Scientist: The target is a DUF4625 domain-containing protein from Carboxylicivirga: MKNKYLIVCLFLMPIWLACQKDEVEDTTPPVARVELPTNNTMYYRGNTLMFTGYFTDDVELKECTFYLSQGLKAARGWDEVWEPDAQTFPLSGLEDELIEQYLFELMIPNEIKSGDYVLKVLTVDKALNYSTTEIPIQIK

The starting nanobody, numbered sequentially like the target, is: QVQLVESGGGLVQAGGSLRLSCAASGFTLSSYKTYWYRQAPGKEREWVAAIYAGSGRTEYADSVKGRFTISRDNAKNTVYLQMNSLKPEDTAVYYCYVKKGFQYWGQGTQVTVSA

Folding the sequences together gives this model.
Amino acid sequence: MKNKYLIVCLFLMPIWLACQKDEVEDTTPPVARVELPTNNTMYYRGNTLMFTGYFTDDVELKECTFYLSQGLKAARGWDEVWEPDAQTFPLSGLEDELIEQYLFELMIPNEIKSGDYVLKVLTVDKALNYSTTEIPIQIK
Amino acid sequence: QVQLVESGGGLVQAGGSLRLSCAASGFTLSSYKTYWYRQAPGKEREWVAAIYAGSGRTEYADSVKGRFTISRDNAKNTVYLQMNSLKPEDTAVYYCYVKKGFQYWGQGTQVTVSA
């Protein structure tokens, strides 16, 4: 009897099609290429902190978020560093850009602590993969 | 001063078409990437389409590819979204968006697609 050969036809086709459709996912992080500021760019209080950069992803970008921090936040007591709120920009598609974009405020506040700061760019794609780019800057 | 004004929204039956307009003032649209976003009630704002500065290369979200077309008329300083084969899932407020020093959003135009 040839019943063994009939069983083989039933077990693979529906599972293959469902699995094949579920295999498409984005696991590659997006990429940010920062043109400005360059490392160790010096700003004065009252200057505008501008950003120019380019973003890519293999499937679809979602957003980028900017943070500013000072690497010496610990034990500063009296002197307060500039800690603006994080700023998020929607991005779209396979490529996007920010050109001469103001960050945080129109001008760096006059009352903040001078010193070394780090501009952090968090880039996120639609699948929530991410990459981080850090640019040291100086504020005087 | 930068302004974006959307128009052309409305109520349409499924399978129908609408053309949205985004008229810009205070800057030259062709110098910047211009985006359409939409937001349905209770959902996050989602990207729909974009047209690049200069060349006018276009991009679309997967959900609208083949149905929507973004275009730009440089003489009128206006971006359009031609929406064909509309579905109830396309119901949203549609926003025009530009990044130029700051982020600029229009006030939005409502699109409602009935079954």
């Amino acid at each position: 009897m040839k019943n063994k050969y009939l069983i083989v036809c039933l077990f693979l086709m529906p599972i293959w099609l469902a699995c094949q459709k579920d295999e498409v996912e984005d696991t590659t992080p997006p990429v940010a290429r920062v043109e400005l500021p360059t490392n160790n760019t010096m700003y004065y209080r009252g200057n505008t902190l501008m950003f120019t950069g380019y973003f890519t992803d293999d499937v679809e970008l979602k957003e980028c978020t900017f943070y500013l921090s000072q690497g010496l936040k610990a034990a500063r007591g009296w002197d307060e560093v500039w800690e603006p709120d994080a700023q998020t920009f929607p991005l779209s598609g396979l490529e996007d850009e920010l050109i001469e974009q103001y960050l945080f405020e129109l001008m760096i506040p006059n009352e903040i602590k001078s010193g070394d700061y780090v501009l952090k760019v968090l880039t996120v794609d639609k699948a929530l993969n991410y990459s981080t780019t850090e640019i040291p800057i100086q504020i005087k | 001063q930068v302004q974006l004004v959307e128009s052309g929204g409305g109520l349409v039956q499924a399978g129908g078409s609408l053309r949205l307009s985004c008229a810009a003032s205070g800057f030259t649209l062709s110098s910047y990437k211009t985006y359409w976003y939409r937001q349905a009630p209770g959902k996050e704002r989602e990207w729909v389409a974009a047209i690049y500065a200069g060349s006018g290369r276009t991009e679309y979200a997967d959900s609208v590819k083949g149905r929507f077309t973004i275009s730009r008329d440089n003489a009128k300083n206006t971006v359009y979204l031609q929406m064909n084969s509309l579905k109830p899932e396309d119901t949203a407020v549609y926003y025009c968006y530009v990044k130029k020093g700051f982020q600029y959003w229009g006030q939005g135009t409502q699109v409602t697609v009935s079954a």

All structures and outcomes here are computed predictions, unconfirmed by experiment.

Might the Glu59Asp + Tyr97Ile variant be expected to bind the target more poorly?

Colleague: Yes, much poorer binding is expected, so the starting design remains our template, the best design so far. Its CDR2 Glu59 rests against target Gly93 and hydrogen-bonds to the Leu94 backbone, while its CDR3 Tyr97 lies against target Pro90. Aspartate has less reach and isoleucine lacks a flat ring, but the variant has no reliable modelled pose to show which matters.

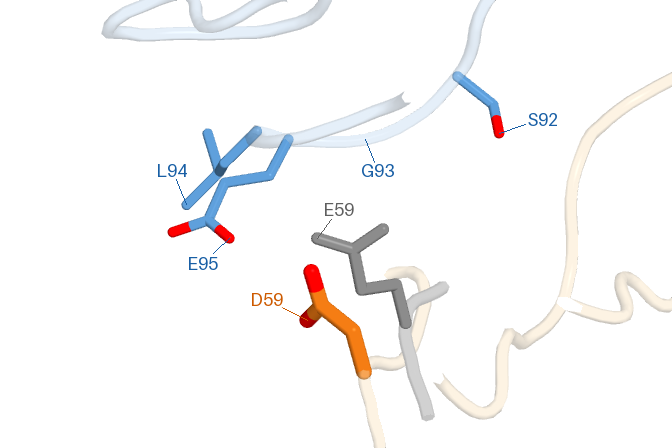
Glu59Asp near target Gly93 and Leu94, with the old side chain gray, the new one orange and target residues blue. Only one of the repeated predictions is pictured each time, with dashes for its possible hydrogen bonds; the discussion ignores those that don't recur across predictions.

Scientist: Is binding preserved in the Ala50Met + Phe102Tyr variant?

Colleague: No, it is predicted to fall sharply. The template's Ala50, in CDR2, only grazes target Ser92, and its Phe102, in CDR3, meets target Tyr102 and Leu106. Methionine might crowd the space beside Ser92, whereas tyrosine keeps the aromatic ring. With no dependable pose, crowding is only a guess.

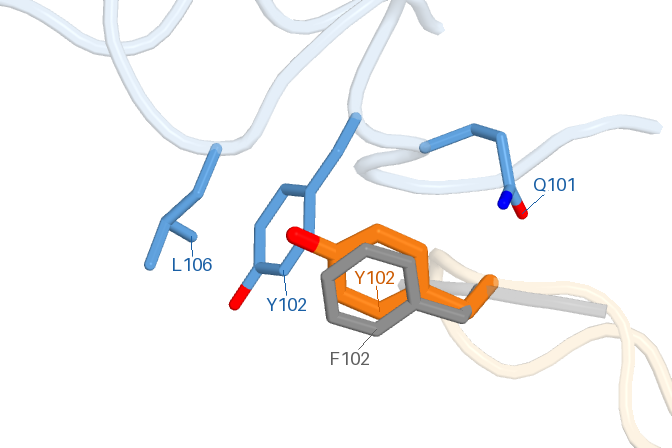
Phe102Tyr overlaid on the template's pose, near target Tyr102 and Leu106.

Scientist: How would you categorise Lys33Gln + Phe102Asn: affinity-enhancing, reducing or neutral?

Colleague: Strongly affinity-reducing, by prediction. The template's Lys33, in CDR1, forms a salt bridge with target Asp96 and hydrogen-bonds to the backbone of Ser92 and Glu95. Glutamine gives up the positive charge that suits this acidic patch, and asparagine removes the binder's ring at 102. Either could hurt, and the variant's placement is uncertain.

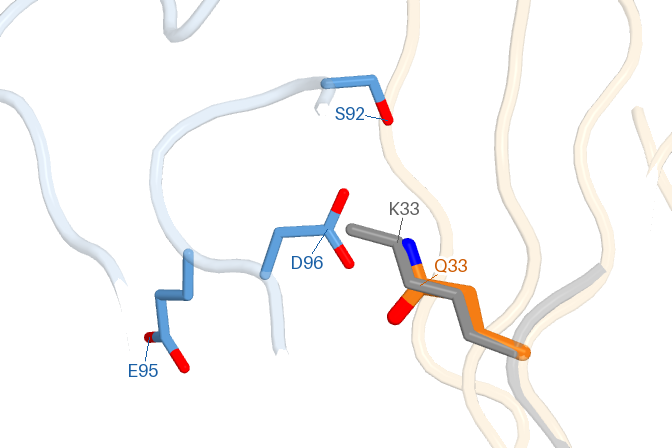
Lys33Gln overlaid on the template's pose, near target Ser92, Glu95 and Asp96.

Scientist: Hypothetically, would Tyr35Lys + Phe102Trp make the binder worse or better?

Colleague: Far worse, the predictions say, with no clear binding pose. The template's Tyr35, in CDR1, fits against target Ser92 and Asp96 and hydrogen-bonds to the latter. Lysine complements the aspartate's charge but cannot supply a rigid ring, and tryptophan needs more room at 102. Shape may matter as much as charge here.

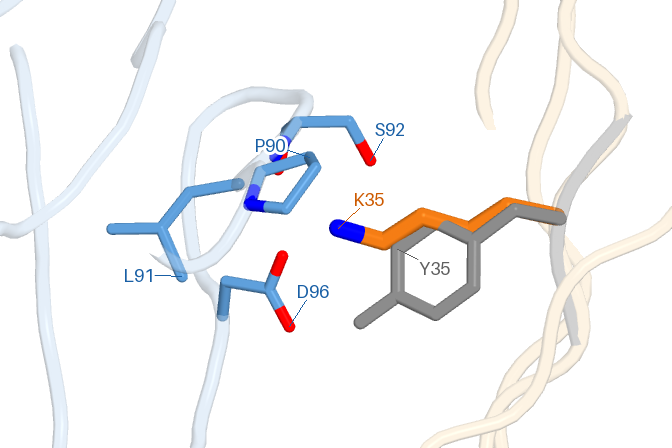
Tyr35Lys overlaid on the template's pose, near target Ser92 and Asp96.

Scientist: Could Arg57Asn + Phe102Tyr boost binding?

Colleague: No, a steep drop is predicted. The template's Arg57, in CDR2, forms a salt bridge with target Glu95, which a short, neutral asparagine cannot reproduce. The tyrosine adds just a hydroxyl near target Tyr102 and Leu106. No trustworthy pose emerges, so the salt bridge's importance is unresolved.

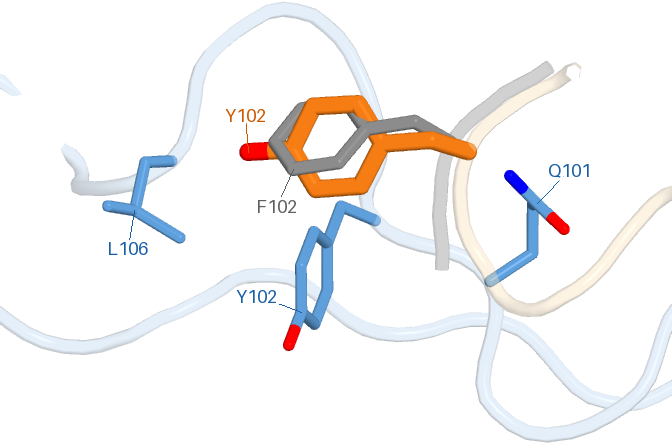
Phe102Tyr superimposed on the template's pose, beside target Gln101, Tyr102 and Leu106.

Scientist: Explain what Tyr35Phe + Tyr97Phe does to binding.

Colleague: It severely impairs predicted binding, and the complex is no longer well defined. Both rings survive, and only their hydroxyls go. In the template, Tyr35 hydrogen-bonds to target Asp96, whereas Tyr97 simply leans on Pro90. That makes the hydroxyl at 35 the likelier loss, although the pairing prevents a firm assignment.

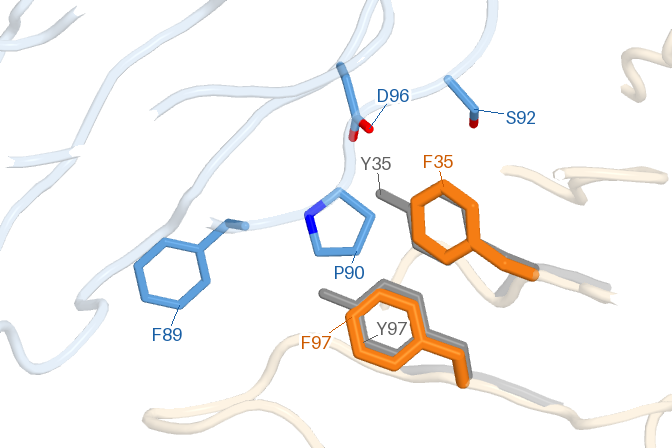
Tyr35Phe + Tyr97Phe near target Pro90, Ser92 and Asp96.

Scientist: Might Gly101Pro + Gln103Thr be expected to bind more poorly?

Colleague: Yes, far more poorly, with no convincing modelled pose. In the template's CDR3, the Gly101 backbone hydrogen-bonds to target Gln101 and the backbone of target Tyr102. The binder's Gln103 bonds to the Thr88 backbone and touches Phe89. Proline has no backbone NH to donate and threonine is shorter than glutamine, so both could disturb this network.

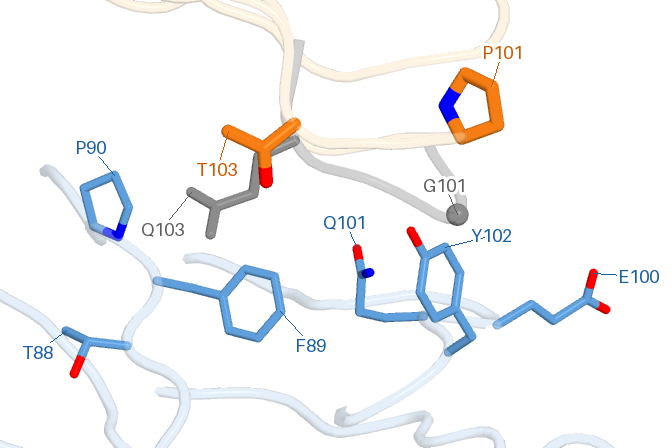
Gly101Pro + Gln103Thr near target Thr88, Phe89, Gln101 and Tyr102.

Scientist: Is binding preserved with Arg57Tyr + Phe102Tyr?

Colleague: No, predicted binding is greatly reduced. Tyrosine at binder position 57 puts a neutral ring where arginine pairs with target Glu95, and no pose is credible. Phe102Tyr has now accompanied several large losses, but always with another substitution, so its own effect is unknown.

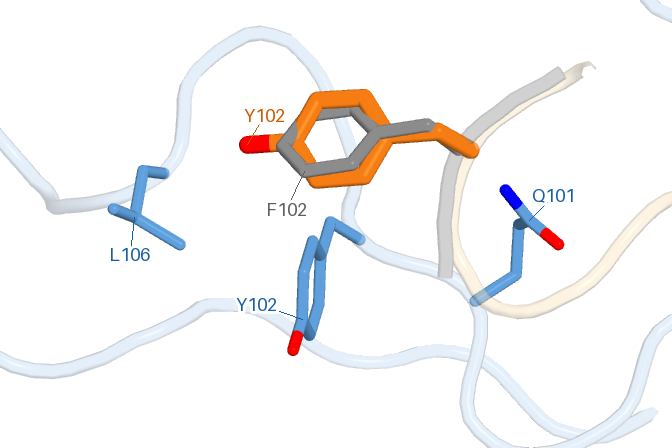
Phe102Tyr placed on the template's pose, with target Tyr102 and Leu106 nearby.

Scientist: Which category fits Tyr97Asn + Phe102His?

Colleague: Affinity-reducing, by a wide predicted margin. The template sets its Tyr97 against target Pro90 and its Phe102 against target Tyr102 and Leu106. Asparagine and histidine are smaller and more polar, so they may cover these largely nonpolar surfaces less well. The pose is too uncertain to check that.

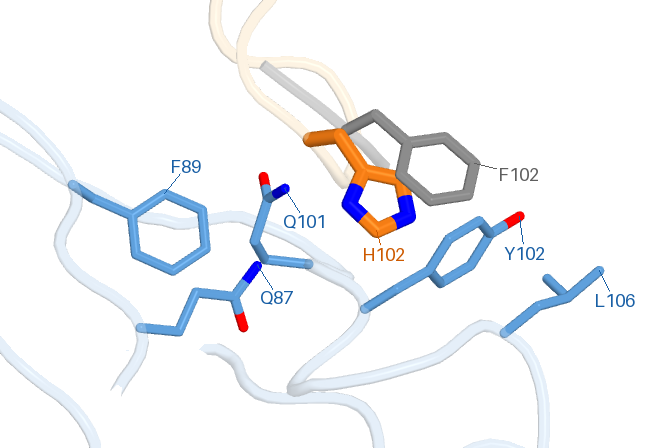
Phe102His overlaid on the template's pose, near target Phe89, Tyr102 and Leu106.

Scientist: Would Glu59Tyr + Tyr97Gln make the binder worse or better?

Colleague: Much worse in the prediction, which settles on no arrangement. Tyrosine brings bulk to where the binder's Glu59 meets target Gly93 and Leu94, while glutamine removes the ring facing Pro90. Aromatic faces often suit proline rings, so that loss is a plausible contributor.

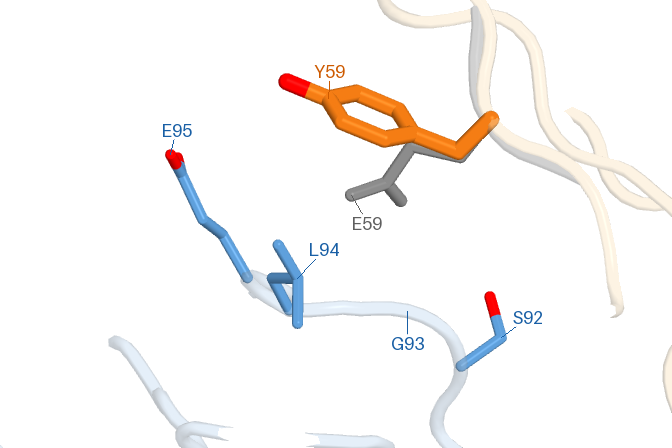
Glu59Tyr overlaid on the template's pose, near target Gly93, Leu94 and Glu95.

Scientist: Could Arg57Lys + Lys99Arg strengthen binding?

Colleague: No, it is expected to weaken it greatly. The template's Arg57 pairs with target Glu95, and its CDR3 Lys99 pairs with Asp96 while lying against Phe89 and Leu98. Both substitutions keep the positive charge, yet no reliable pose results. These contacts don't explain so large a drop.

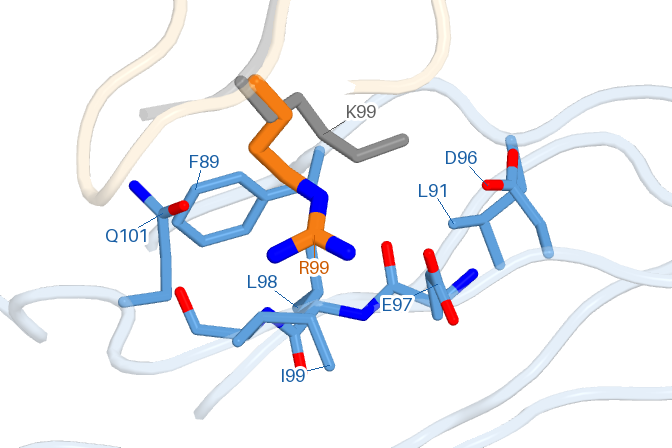
Lys99Arg overlaid on the template's pose, near target Phe89, Asp96 and Leu98.

Scientist: What does Gly101Leu + Phe102Gln do to binding?

Colleague: It badly impairs predicted binding and leaves the pose in doubt. Leucine adds a branched, nonpolar side chain where the binder's backbone bonds to target Gln101 and Tyr102. Next door, glutamine replaces the ring that meets target Tyr102 and Leu106. Losing that aromatic contact may contribute, but the effects cannot be separated.

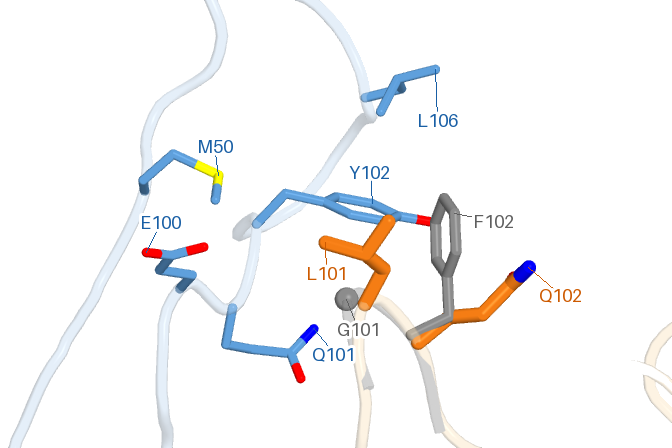
Gly101Leu + Phe102Gln near target Gln101, Tyr102 and Leu106.

Scientist: Should we expect poorer binding from Tyr97Val + Gln103Tyr?

Colleague: Yes, far poorer binding is expected. Valine offers target Pro90 much less surface than the template's Tyr97 does. Tyrosine at 103 could in principle stack with target Phe89, but is unlikely to copy glutamine's hydrogen bond to the Thr88 backbone. No dependable pose supports such a trade.

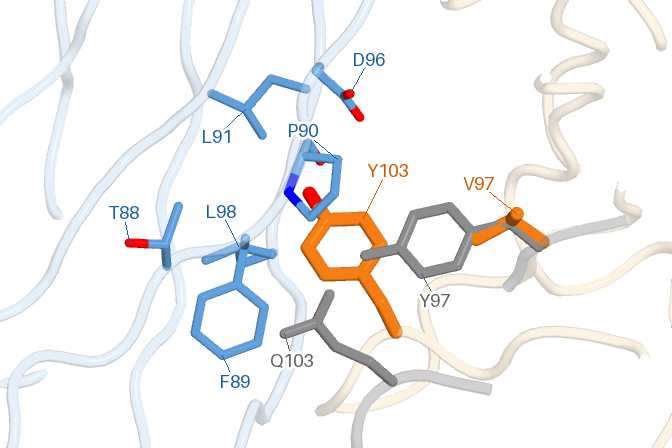
Tyr97Val + Gln103Tyr overlaid on the template's pose, near target Thr88, Phe89 and Pro90.

Scientist: Does Tyr97Val + Gly101Leu preserve binding?

Colleague: No, the predicted loss is large, and the binder finds no clear position. It gives up the ring against target Pro90 and gains a leucine near the polar Glu100 and Gln101. Every variant replacing binder Tyr97 has fared badly, which suggests it matters, although none changes it alone.

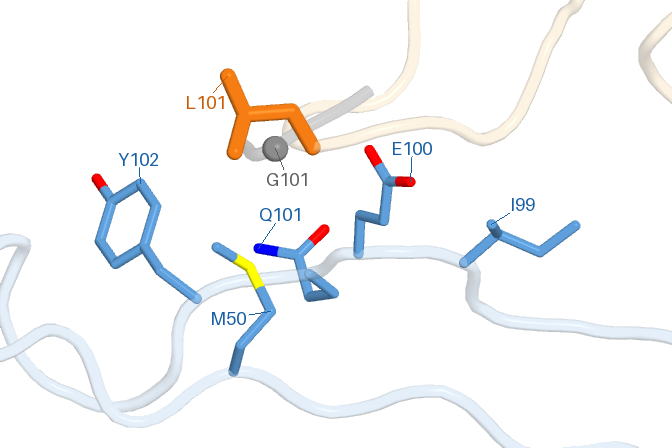
Gly101Leu near target Glu100, Gln101 and Tyr102.

Scientist: How would you classify Gly101Pro + Phe102Arg?

Colleague: As strongly affinity-reducing in the model, with no credible pose. Proline restricts the binder's backbone where it pairs with target Tyr102, and arginine brings a charge to the contact with that residue and Leu106. Either could unsettle this part of CDR3.

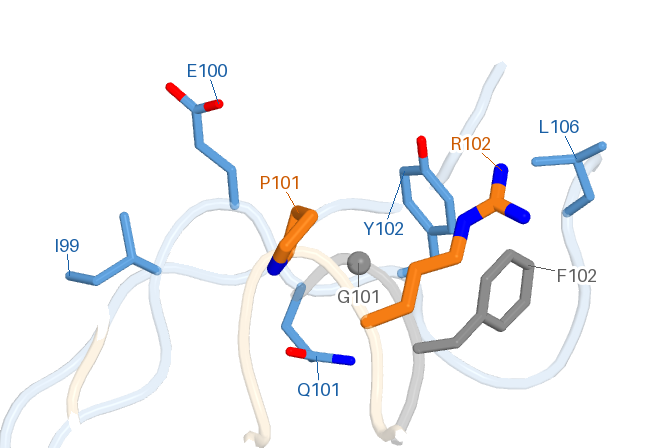
Gly101Pro + Phe102Arg overlaid on the template's pose, near target Gln101, Tyr102 and Leu106.

Scientist: Hypothetically, would Tyr52Leu + Gly101Gln make it worse or better?

Colleague: Better, according to the prediction, and this variant becomes the template. The binder's new Gln101 keeps glycine's backbone hydrogen bonds to target Gln101 and Tyr102, and adds side-chain contact with that tyrosine. In CDR2, Leu52 still touches target Glu95 but loses tyrosine's hydrogen bond to its backbone, and the binder's Glu59 now sits near that like-charged residue. The extra packing at 101 may outweigh these costs, though neither substitution is tested alone.

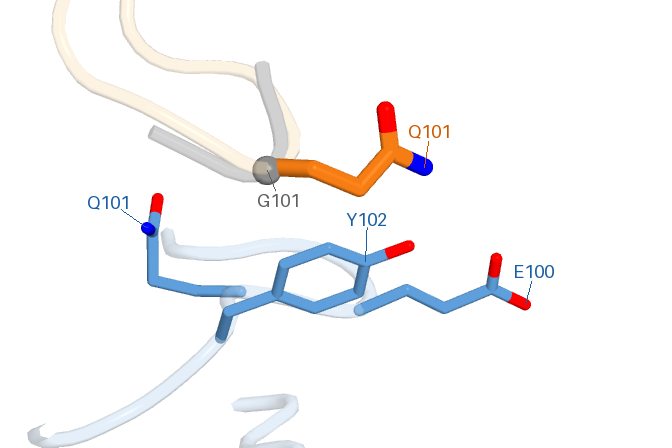
Gly101Gln near target Glu100, Gln101 and Tyr102.

Scientist: Could Lys99Arg + Phe102Tyr boost binding over this template?

Colleague: Yes, it is predicted to, and both substitutions carry forward. Like the lysine in this template, the binder's Arg99 forms a salt bridge with target Asp96, touches Leu98 and hydrogen-bonds to the Pro90 backbone. It loses contact with Phe89 but gains a bond to the Glu97 backbone, plausibly because arginine can donate hydrogen bonds in several directions. The binder's Tyr102 meets target Tyr102, as phenylalanine did.

Elsewhere, framework Glu44 gains a salt bridge with target Lys62, while the binder's Lys33, Leu52 and Arg57 lose their contacts with target Glu95, so those appear dispensable. Both substitutions also featured in much poorer variants, so the partner substitution or the template evidently matters.

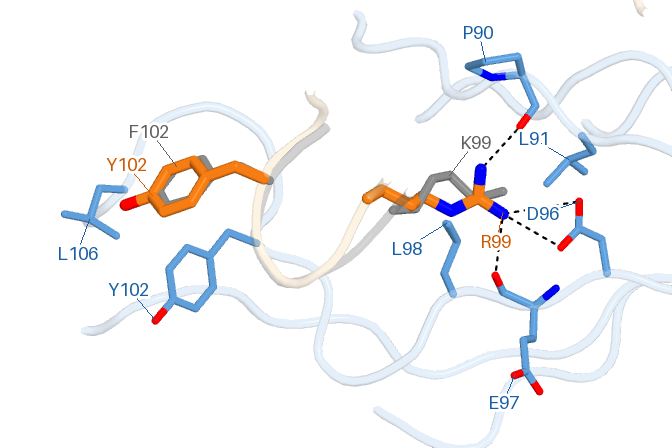
Lys99Arg + Phe102Tyr near target Pro90, Asp96, Glu97, Leu98 and Tyr102.

Scientist: Explain the effect of Tyr102Leu + Gln103Met on binding.

Colleague: It greatly impairs predicted binding, so the template stays. The binder's Leu102 still touches target Tyr102, but without an aromatic face. Met103 retains the contact with target Phe89 and loses the hydrogen bond to the Thr88 backbone. Binder Lys33 regains its bond to the Glu95 backbone, apparently too little to offset the missing ring, the lost bond or both.

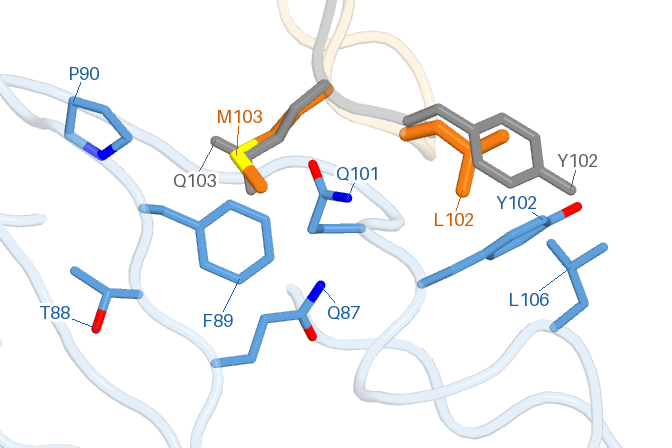
Tyr102Leu + Gln103Met near target Thr88, Phe89 and Tyr102.

Scientist: Which design is best overall?

Colleague: The one carrying Tyr52Leu + Lys99Arg + Gly101Gln + Phe102Tyr. It is predicted to bind far better than the starting nanobody, although its modelled interface is only moderately certain.

Its sequence is: QVQLVESGGGLVQAGGSLRLSCAASGFTLSSYKTYWYRQAPGKEREWVAAILAGSGRTEYADSVKGRFTISRDNAKNTVYLQMNSLKPEDTAVYYCYVRKQYQYWGQGTQVTVSA

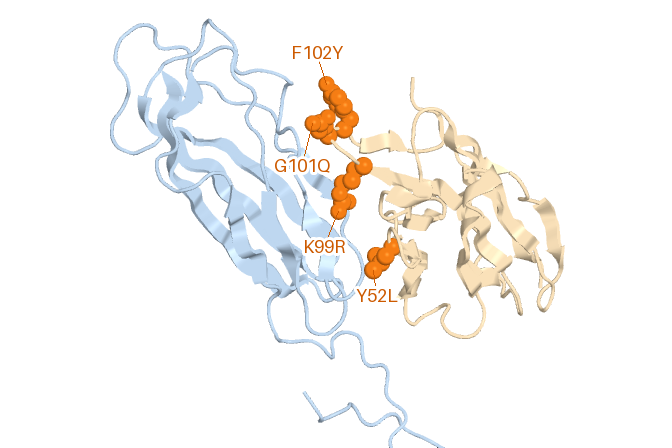
The final complex, with the target pale blue, the binder pale orange and the side chains that differ from the start as orange spheres.

Scientist: What does this target want from a binder?

Colleague: The predictions favor surrounding target Asp96 with positive charges at binder positions 33 and 99 and a tyrosine hydroxyl at 35. They favor aromatic rings against target Pro90, supplied by Tyr97 and framework Tyr37 and Trp105. Framework Trp47 covers target Glu60, Ser92 and Gly93, and Glu44 complements Lys62.

In CDR3, the favored combination has arginine at 99 bonding to the target's backbone, glutamine at 101 and an aromatic ring at 102 against target Tyr102, and glutamine at 103 reaching the Thr88 backbone. CDR2 contacts with Glu95 seem optional.

Since every substitution came in a pair, the cautions are inferences. The predictions favor avoiding proline at 101, nonaromatic residues at 102, loss of the charge at 33, and replacement of Tyr35, Tyr97 or Gln103.